Scientist: The target is guanine deaminase, with this sequence: MERETWMGQAVQIAFENVRDKVGGPFGALVVKDGQVVGRGRNEVTTSNDPTAHAEIQAIREACRHLETFQLNDCDLYTSCEPCPMCLGAIYWARPRNVYYACTKEDAAHVGFDDQFIYEQIVLPHEERSIPFQRIDLANKRSPFEAWSQSLDRIEY

The starting minibinder is: MTEEEKDQAIDDRMEAYLDRYEENGEVTQEEYLAVAALFALRLARAQARARGITYEESKGLPAIDNMVFR

Backbone model:
Amino acid sequence: MERETWMGQAVQIAFENVRDKVGGPFGALVVKDGQVVGRGRNEVTTSNDPTAHAEIQAIREACRHLETFQLNDCDLYTSCEPCPMCLGAIYWARPRNVYYACTKEDAAHVGFDDQFIYEQIVLPHEERSIPFQRIDLANKRSPFEAWSQSLDRIEY
Amino acid sequence: MTEEEKDQAIDDRMEAYLDRYEENGEVTQEEYLAVAALFALRLARAQARARGITYEESKGLPAIDNMVFR
């Protein structure tokens, strides 16, 4: 009942996003203790930001609102099963639960198909359609050395 | 039909679903998926136009060139 209410709001965000010509039909909420602490909608085309997915936007707003970089006391509600980019962001944010309505198969059937990304992730770098090339820079480890020596670093 | 007229037809279909939503206050799964399909098509057409080709021509391109962003 409560979970269905939150999911209904995520789907309404998705639908209204199209109505308002902001972006694609994707909506998300971050909920803590019965309160919405973050809302997200797709803003990719209006913000010229290919990472501005609903989940990313909701996570960013929740972190800003709660003044934290982890959401372990929160639940994420998203209108559609997260893409590989958003899955990674979710694991960094560490919400307690993720609830989704439409599946990635539903998204694929209507034209939002993540399958190519899943195929690319498992390929060796030299076989990927976007070339990944390592440069063996002599001082490549110096940032990690600085991090290790930092006495006031915040680990995450 | 011109490309602009095709785009308008897609937008009109989306608007019809949006009008029903405003009357009913709820979105069914079928309505959500229908709007998502129309939006994805509109986006694919915009991507083809950016490359200087029609949507129909773009369907012959490799998968990376046909992937629409969410």

All structures and binding changes here are computed predictions, not measurements.

What does E31→F + Y32→V + R70→L do to the binder?

Colleague: Predicted binding is far weaker. In the starting design, our baseline, Y32 on helix 2 hydrogen-bonds to the target's S79 and P25 backbone, while the terminal R70 forms a salt bridge with target D114. E31 only grazes the target. Valine and leucine cannot make those side-chain bonds, which may explain the loss, but the variant has no reliable pose.

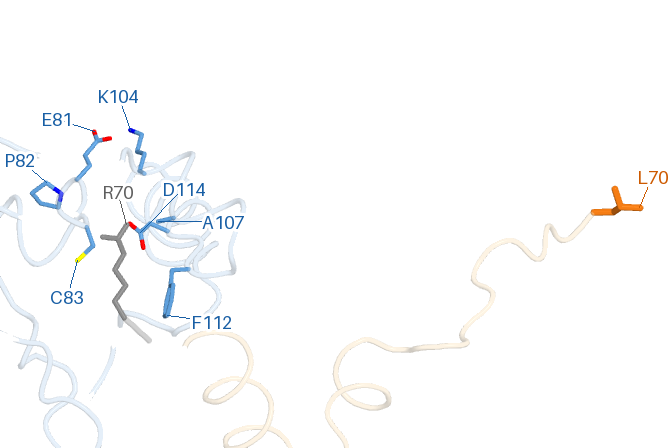
R70→L overlaid on the baseline pose, with the old side chain gray, the new one orange and target residues, including E81, F112 and D114, blue. Here and below, any dashes link polar atoms that lie close in one sampled model; the text goes by what most predictions agree on, which may be fewer bonds.

Scientist: What about E31→R + F39→R, both on helix 2?

Colleague: That is predicted to weaken binding sharply. Binder F39 normally lies against the target's V18, G23, G24, P25 and F112. A charged side chain probably suits this nonpolar patch poorly, though the new placement is uncertain and E31→R could contribute.

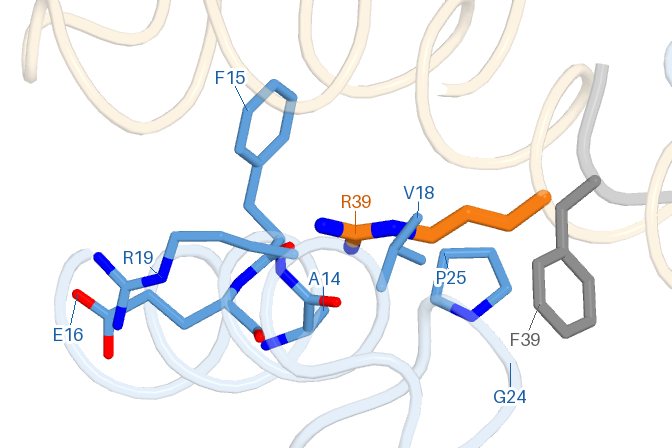
F39→R overlaid on the baseline pose, near target V18, G24 and P25.

Scientist: And A37→S + A63→G + R70→W?

Colleague: Predicted binding is about the same, so the baseline stays. Serine keeps alanine's contact with target V110, while glycine in the loop barely reaches target F116. Tryptophan gives up the salt bridge but rests against the target's F26, H53, F112, D113 and D114, so its broad ring may compensate.

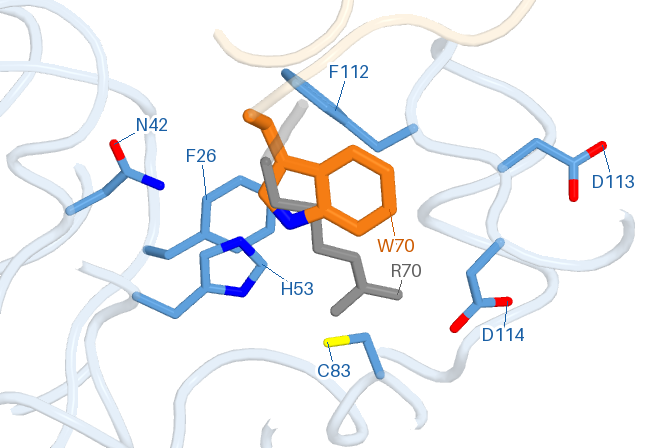
R70→W among target F26, H53, F112 and D114.

Scientist: How does L18→R + F39→L + R70→F fare?

Colleague: Predicted binding is greatly reduced, with no dependable pose. L18 on the binder's first helix had touched target F15 and R19, so arginine there might be repelled by R19. The variant also removes the binder's ring at 39 and charge at 70, and these effects cannot be separated.

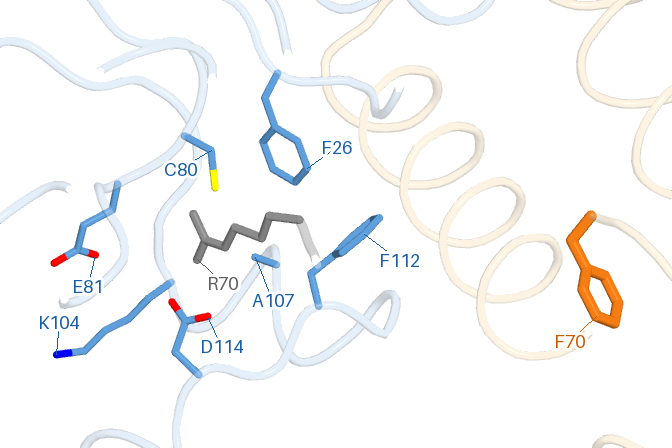
R70→F overlaid on the baseline pose, near target F26, F112 and D114.

Scientist: What happens with L18→A + L33→K?

Colleague: Predicted binding is weaker. Alanine offers less surface to target F15 and R19, and lysine puts a charge where L33, on binder helix 2, met target C102 and V110. Either could cost nonpolar packing, but the variant's position is too uncertain to tell.

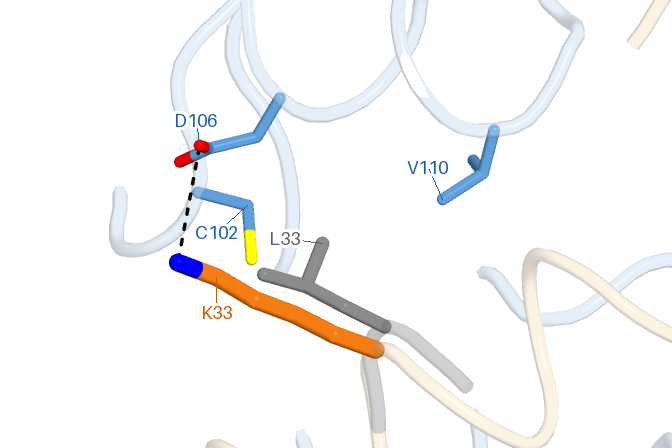
L33→K beside target C102, D106 and V110.

Scientist: What about F39→Y + S58→T?

Colleague: The pair is predicted to strengthen binding and becomes the baseline. Tyrosine keeps phenylalanine's contacts and adds a hydrogen bond to the backbone of target G24, and binder L18 now reaches target V18. Position 58, on helix 3, has no lasting target contact either way, so the added hydroxyl at 39 is the likelier cause.

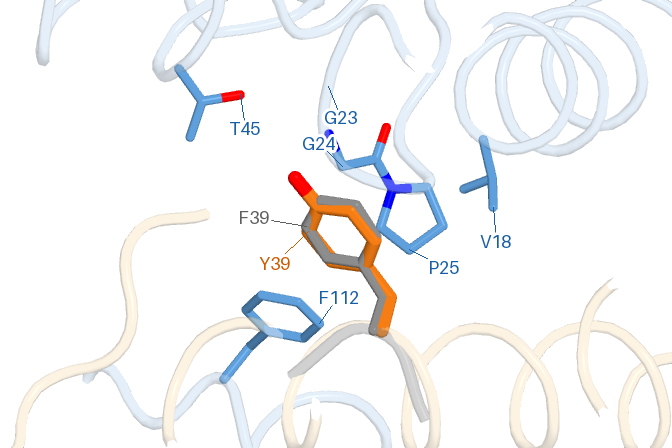
F39→Y against target V18, G24, P25 and F112.

Scientist: And L18→H + L43→Q + F69→L?

Colleague: Predicted binding is improved, and all three carry forward. Histidine retains leucine's packing and hydrogen-bonds to the target backbone at F15 and R19. Binder positions 43 and 69 only skim the target, before and after. Gains elsewhere include a bond from the binder's G25 backbone to target Q12, so the benefit may be spread out.

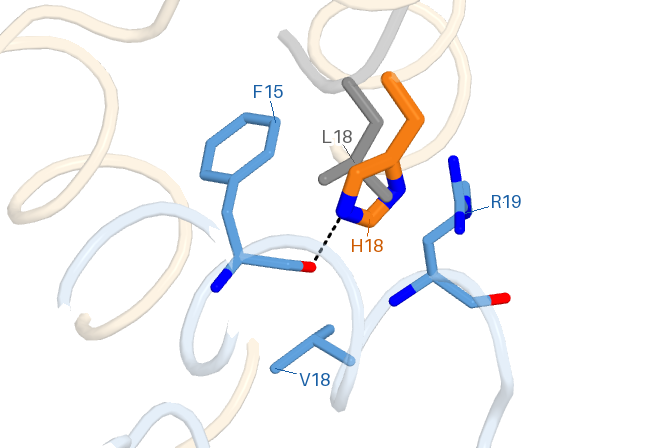
L18→H beside target F15, V18 and R19.

Scientist: What comes of Y21→Q + Y39→S + A40→Y?

Colleague: Predicted binding is much weaker. On helix 1, glutamine trades tyrosine's hydrogen bond with target E16 for one with Q12. Serine loses the target's G23, G24 and F112, including the backbone bond. Tyrosine at 40 adds target V110 to alanine's contacts with G111 and F112, apparently without making up for the missing rings.

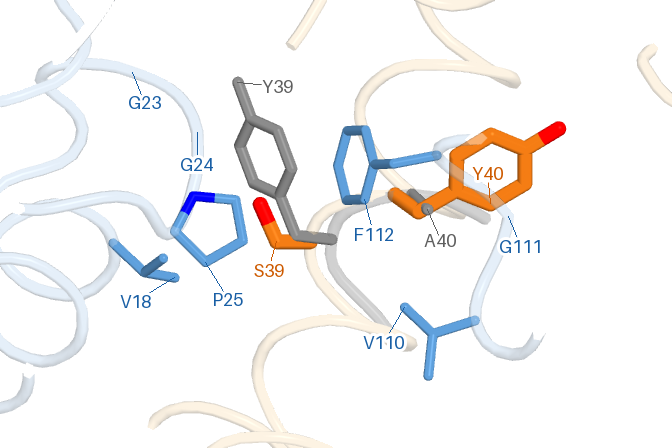
Y39→S + A40→Y near target G24, P25, V110 and F112.

Scientist: How about Y32→F + L33→T + V68→L?

Colleague: These changes are predicted to weaken binding greatly. Phenylalanine lacks the hydroxyl for bonding to target S79 and P25, threonine offers less nonpolar surface toward target V110, and leucine enlarges a loop residue beside target F112. Without a trustworthy pose, each remains only a possible cause.

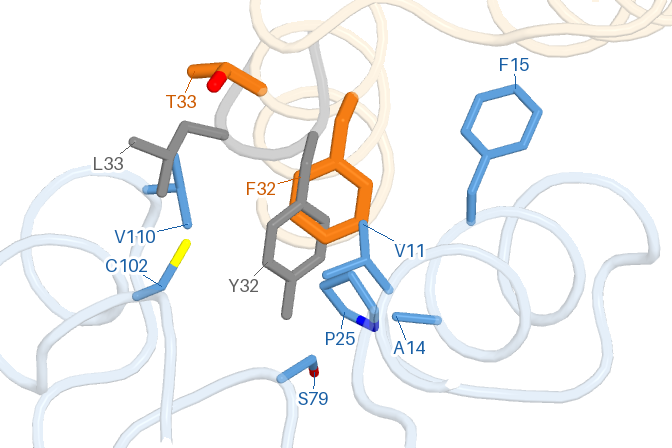
Y32→F + L33→T near target P25, S79, C102 and V110.

Scientist: What does H18→I + A37→I do?

Colleague: Predicted binding falls steeply. Isoleucine at 18 touches only target R19, losing F15, V18 and the backbone bonds, and binder E22 loses its salt bridge to R19. Position 37 still meets target V110, but binder L33 no longer does. Side chains that branch close to the backbone may fit these helical sites poorly.

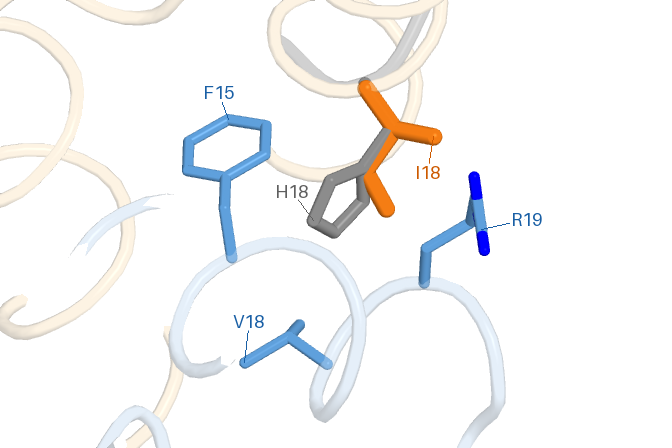
H18→I beside target F15, V18 and R19.

Scientist: And Y17→F + A36→Y?

Colleague: Predicted binding is far weaker. Binder position 17 hardly meets the target in either form. On helix 2, A36 touched just target P25, whereas tyrosine also reaches F26, C80, A107, V110 and F112. However, binder G25, Q29 and L33 lose contacts with target Q12, C102 and V110 respectively, suggesting that the large ring displaces its neighbours.

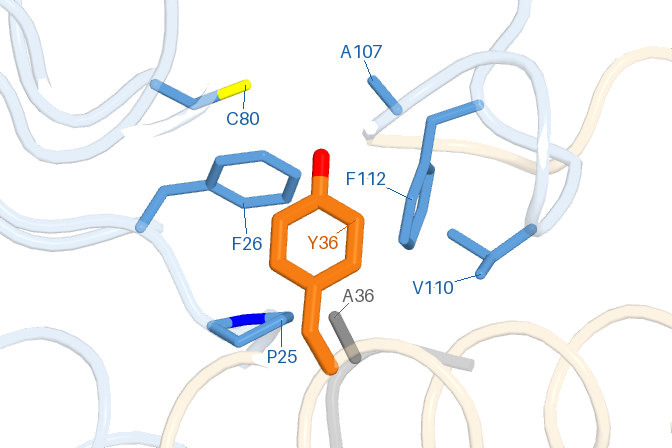
A36→Y among target P25, F26, C80, A107, V110 and F112.

Scientist: What about E22→Q + V35→A + A40→S?

Colleague: Predicted binding is greatly reduced. Glutamine removes the charge that paired with target R19, alanine trims a side chain resting on target F15 and V18, and serine brings a hydroxyl toward target G111 and F112. All are plausible costs, though the variant cannot be placed with confidence.

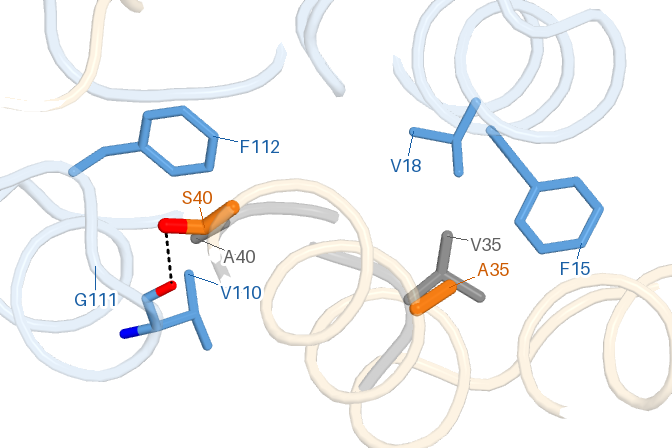
V35→A + A40→S near target F15, V18, G111 and F112.

Scientist: How does Y21→F + Y32→F + R70→Y compare?

Colleague: It is predicted to bind much more weakly, and its pose is unresolved. The binder gives up the hydroxyls that bonded to target E16, S79 and P25, along with the charge facing D114. Rings alone seem unable to replace all those polar links at once.

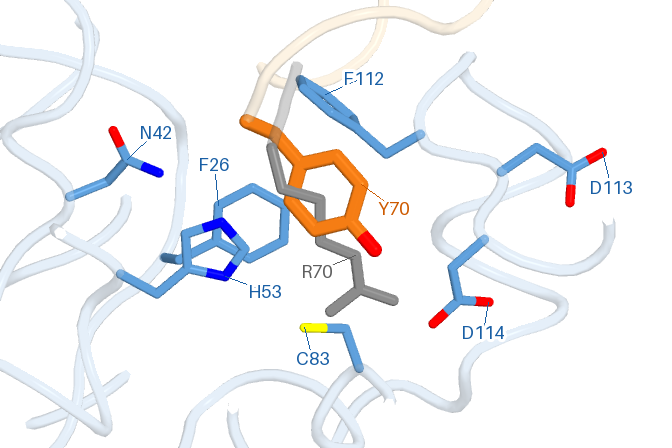
R70→Y near target F26, H53, F112 and D114.

Scientist: And E22→A + R70→N?

Colleague: Predicted binding drops sharply. Alanine loses hold of target R19. Asparagine keeps backbone hydrogen bonding and still meets target F26 and H53, but not E81, C83, F112 or D114. Both salt bridges vanish, and unlike tryptophan, asparagine probably has too little surface to compensate.

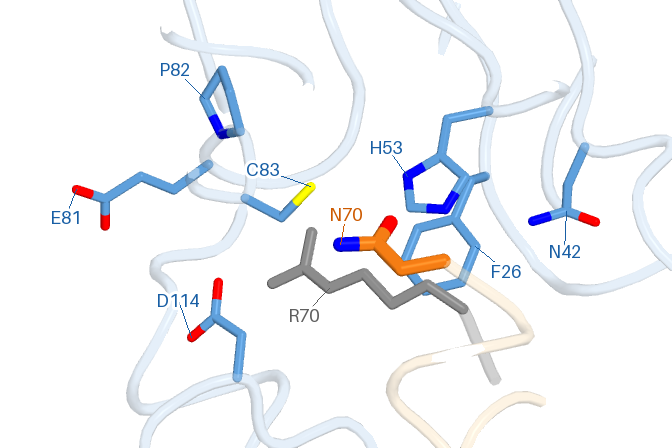
R70→N near target F26, N42, H53 and D114.

Scientist: What happens with H18→F + A63→P?

Colleague: Predicted binding is stronger, making this the baseline. Phenylalanine covers target F15, V18 and R19 without histidine's hydrogen bonds, so the ring's fit may matter more than those bonds. Proline keeps alanine's contact with target F116 and may stiffen the loop. Binder Y21 also gains a hydrogen bond to target Q12. Neither change can take sole credit.

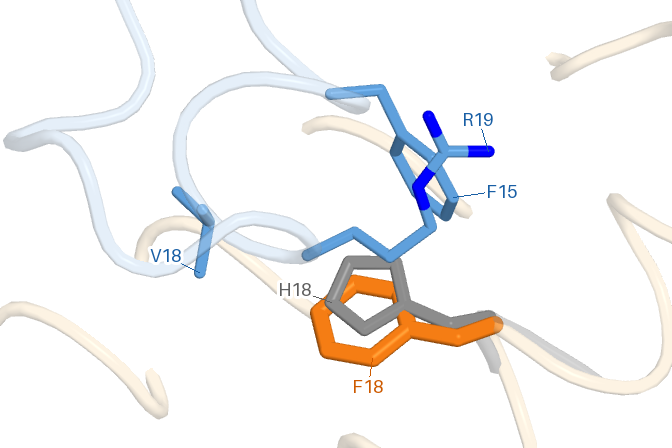
H18→F beside target F15, V18 and R19.

Scientist: What about F18→W + Y21→M?

Colleague: That is predicted to weaken binding severely. Tryptophan meets the same target residues as phenylalanine. Methionine keeps only target F15, losing tyrosine's packing and hydrogen bonds with Q12 and E16. This points toward binder position 21, although tryptophan's bulk could also matter.

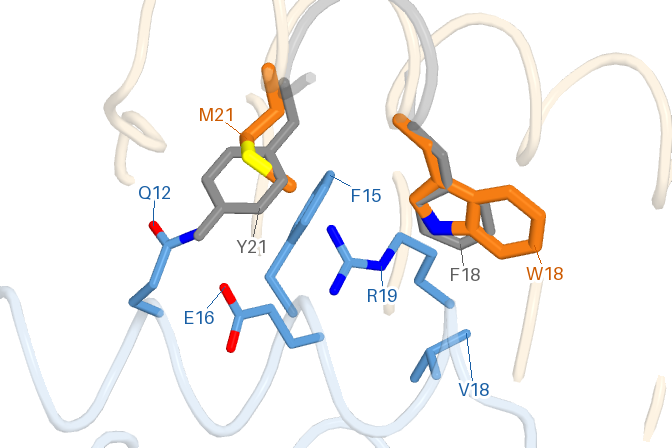
F18→W + Y21→M along target Q12, F15, E16 and R19.

Scientist: And E31→D + A36→M + I64→R?

Colleague: Predicted binding is essentially unchanged, and the baseline stands. Binder position 31 stays peripheral, and 64 still touches target F116. Methionine extends beyond target P25 to A107, V110 and F112, while binder L33 and P63 lose target V110 and F116 respectively. Gains and losses may cancel, with flexible methionine fitting more easily than tyrosine did.

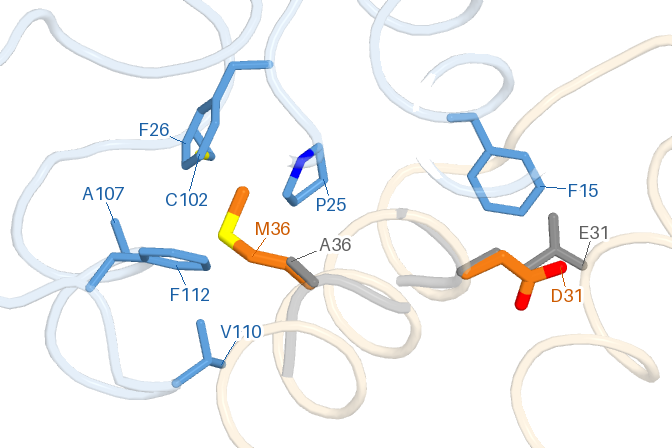
E31→D + A36→M near target F15, P25, A107 and V110.

Scientist: How does V35→I + A40→L fare?

Colleague: Predicted binding is reduced. Both larger helix 2 residues keep the same target partners, F15 and V18 for 35, G111 and F112 for 40. Meanwhile binder L33 loses target V110 and binder V68 loses target F112, so the extra bulk may push nearby contacts apart.

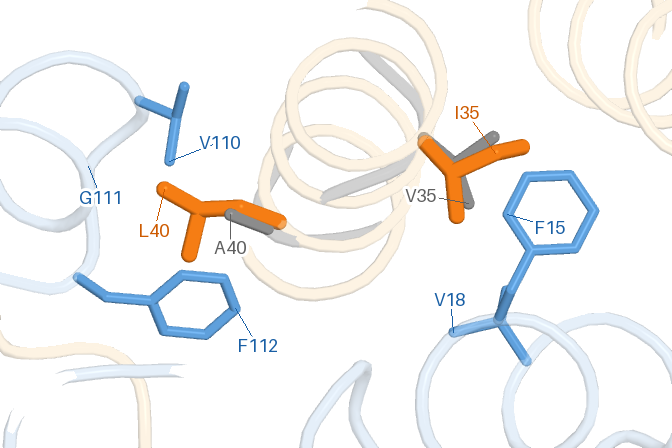
V35→I + A40→L near target F15, V18, G111 and F112.

Scientist: Which design ranks highest overall?

Colleague: The one carrying L18→F + F39→Y + L43→Q + S58→T + A63→P + F69→L relative to the start. Its predicted binding is far stronger than the starting design's, and its interface is modelled with confidence.

Its sequence is: MTEEEKDQAIDDRMEAYFDRYEENGEVTQEEYLAVAALYALRQARAQARARGITYEETKGLPPIDNMVLR

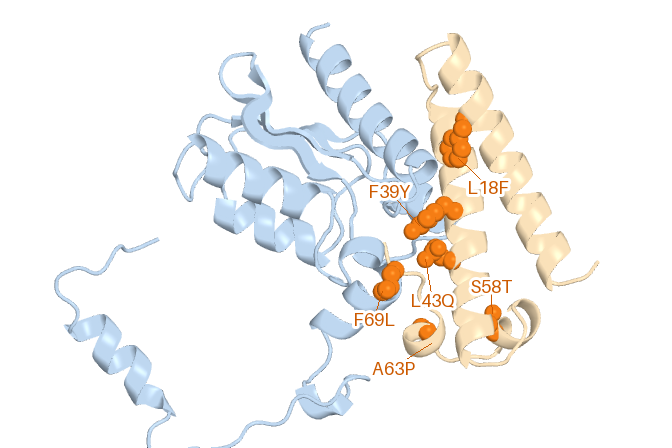
The final complex, with the target pale blue, the binder pale orange and side chains that differ from the start as orange spheres.

Scientist: So what does this target want from a binder?

Colleague: On helix 1, the predictions favor a moderately sized ring at 18, phenylalanine or histidine, against target F15, V18 and R19. Beside it they favor tyrosine at 21 for target Q12 and E16, and glutamate at 22 for target R19.

On helix 2, they favor tyrosines that both pack and hydrogen-bond, at 32 for target P25 and S79 and at 39 for target G24. Around these, leucine at 33, valine at 35 and alanines at 36, 37 and 40 suit the mostly nonpolar surface, although methionine at 36 appears tolerated.

In the closing loop, they favor nonpolar contact with target F112 and F116, with proline a good candidate at 63. Arginine at 70 reaches target D114, and tryptophan is a possible substitute.

The predictions argue against arginine at 18 or 39, stripping the tyrosine hydroxyls, losing both salt bridges, and crowding helix 2 with a ring at 36 or bulk at 40. Every variant combines changes, so these preferences for single positions remain inferences.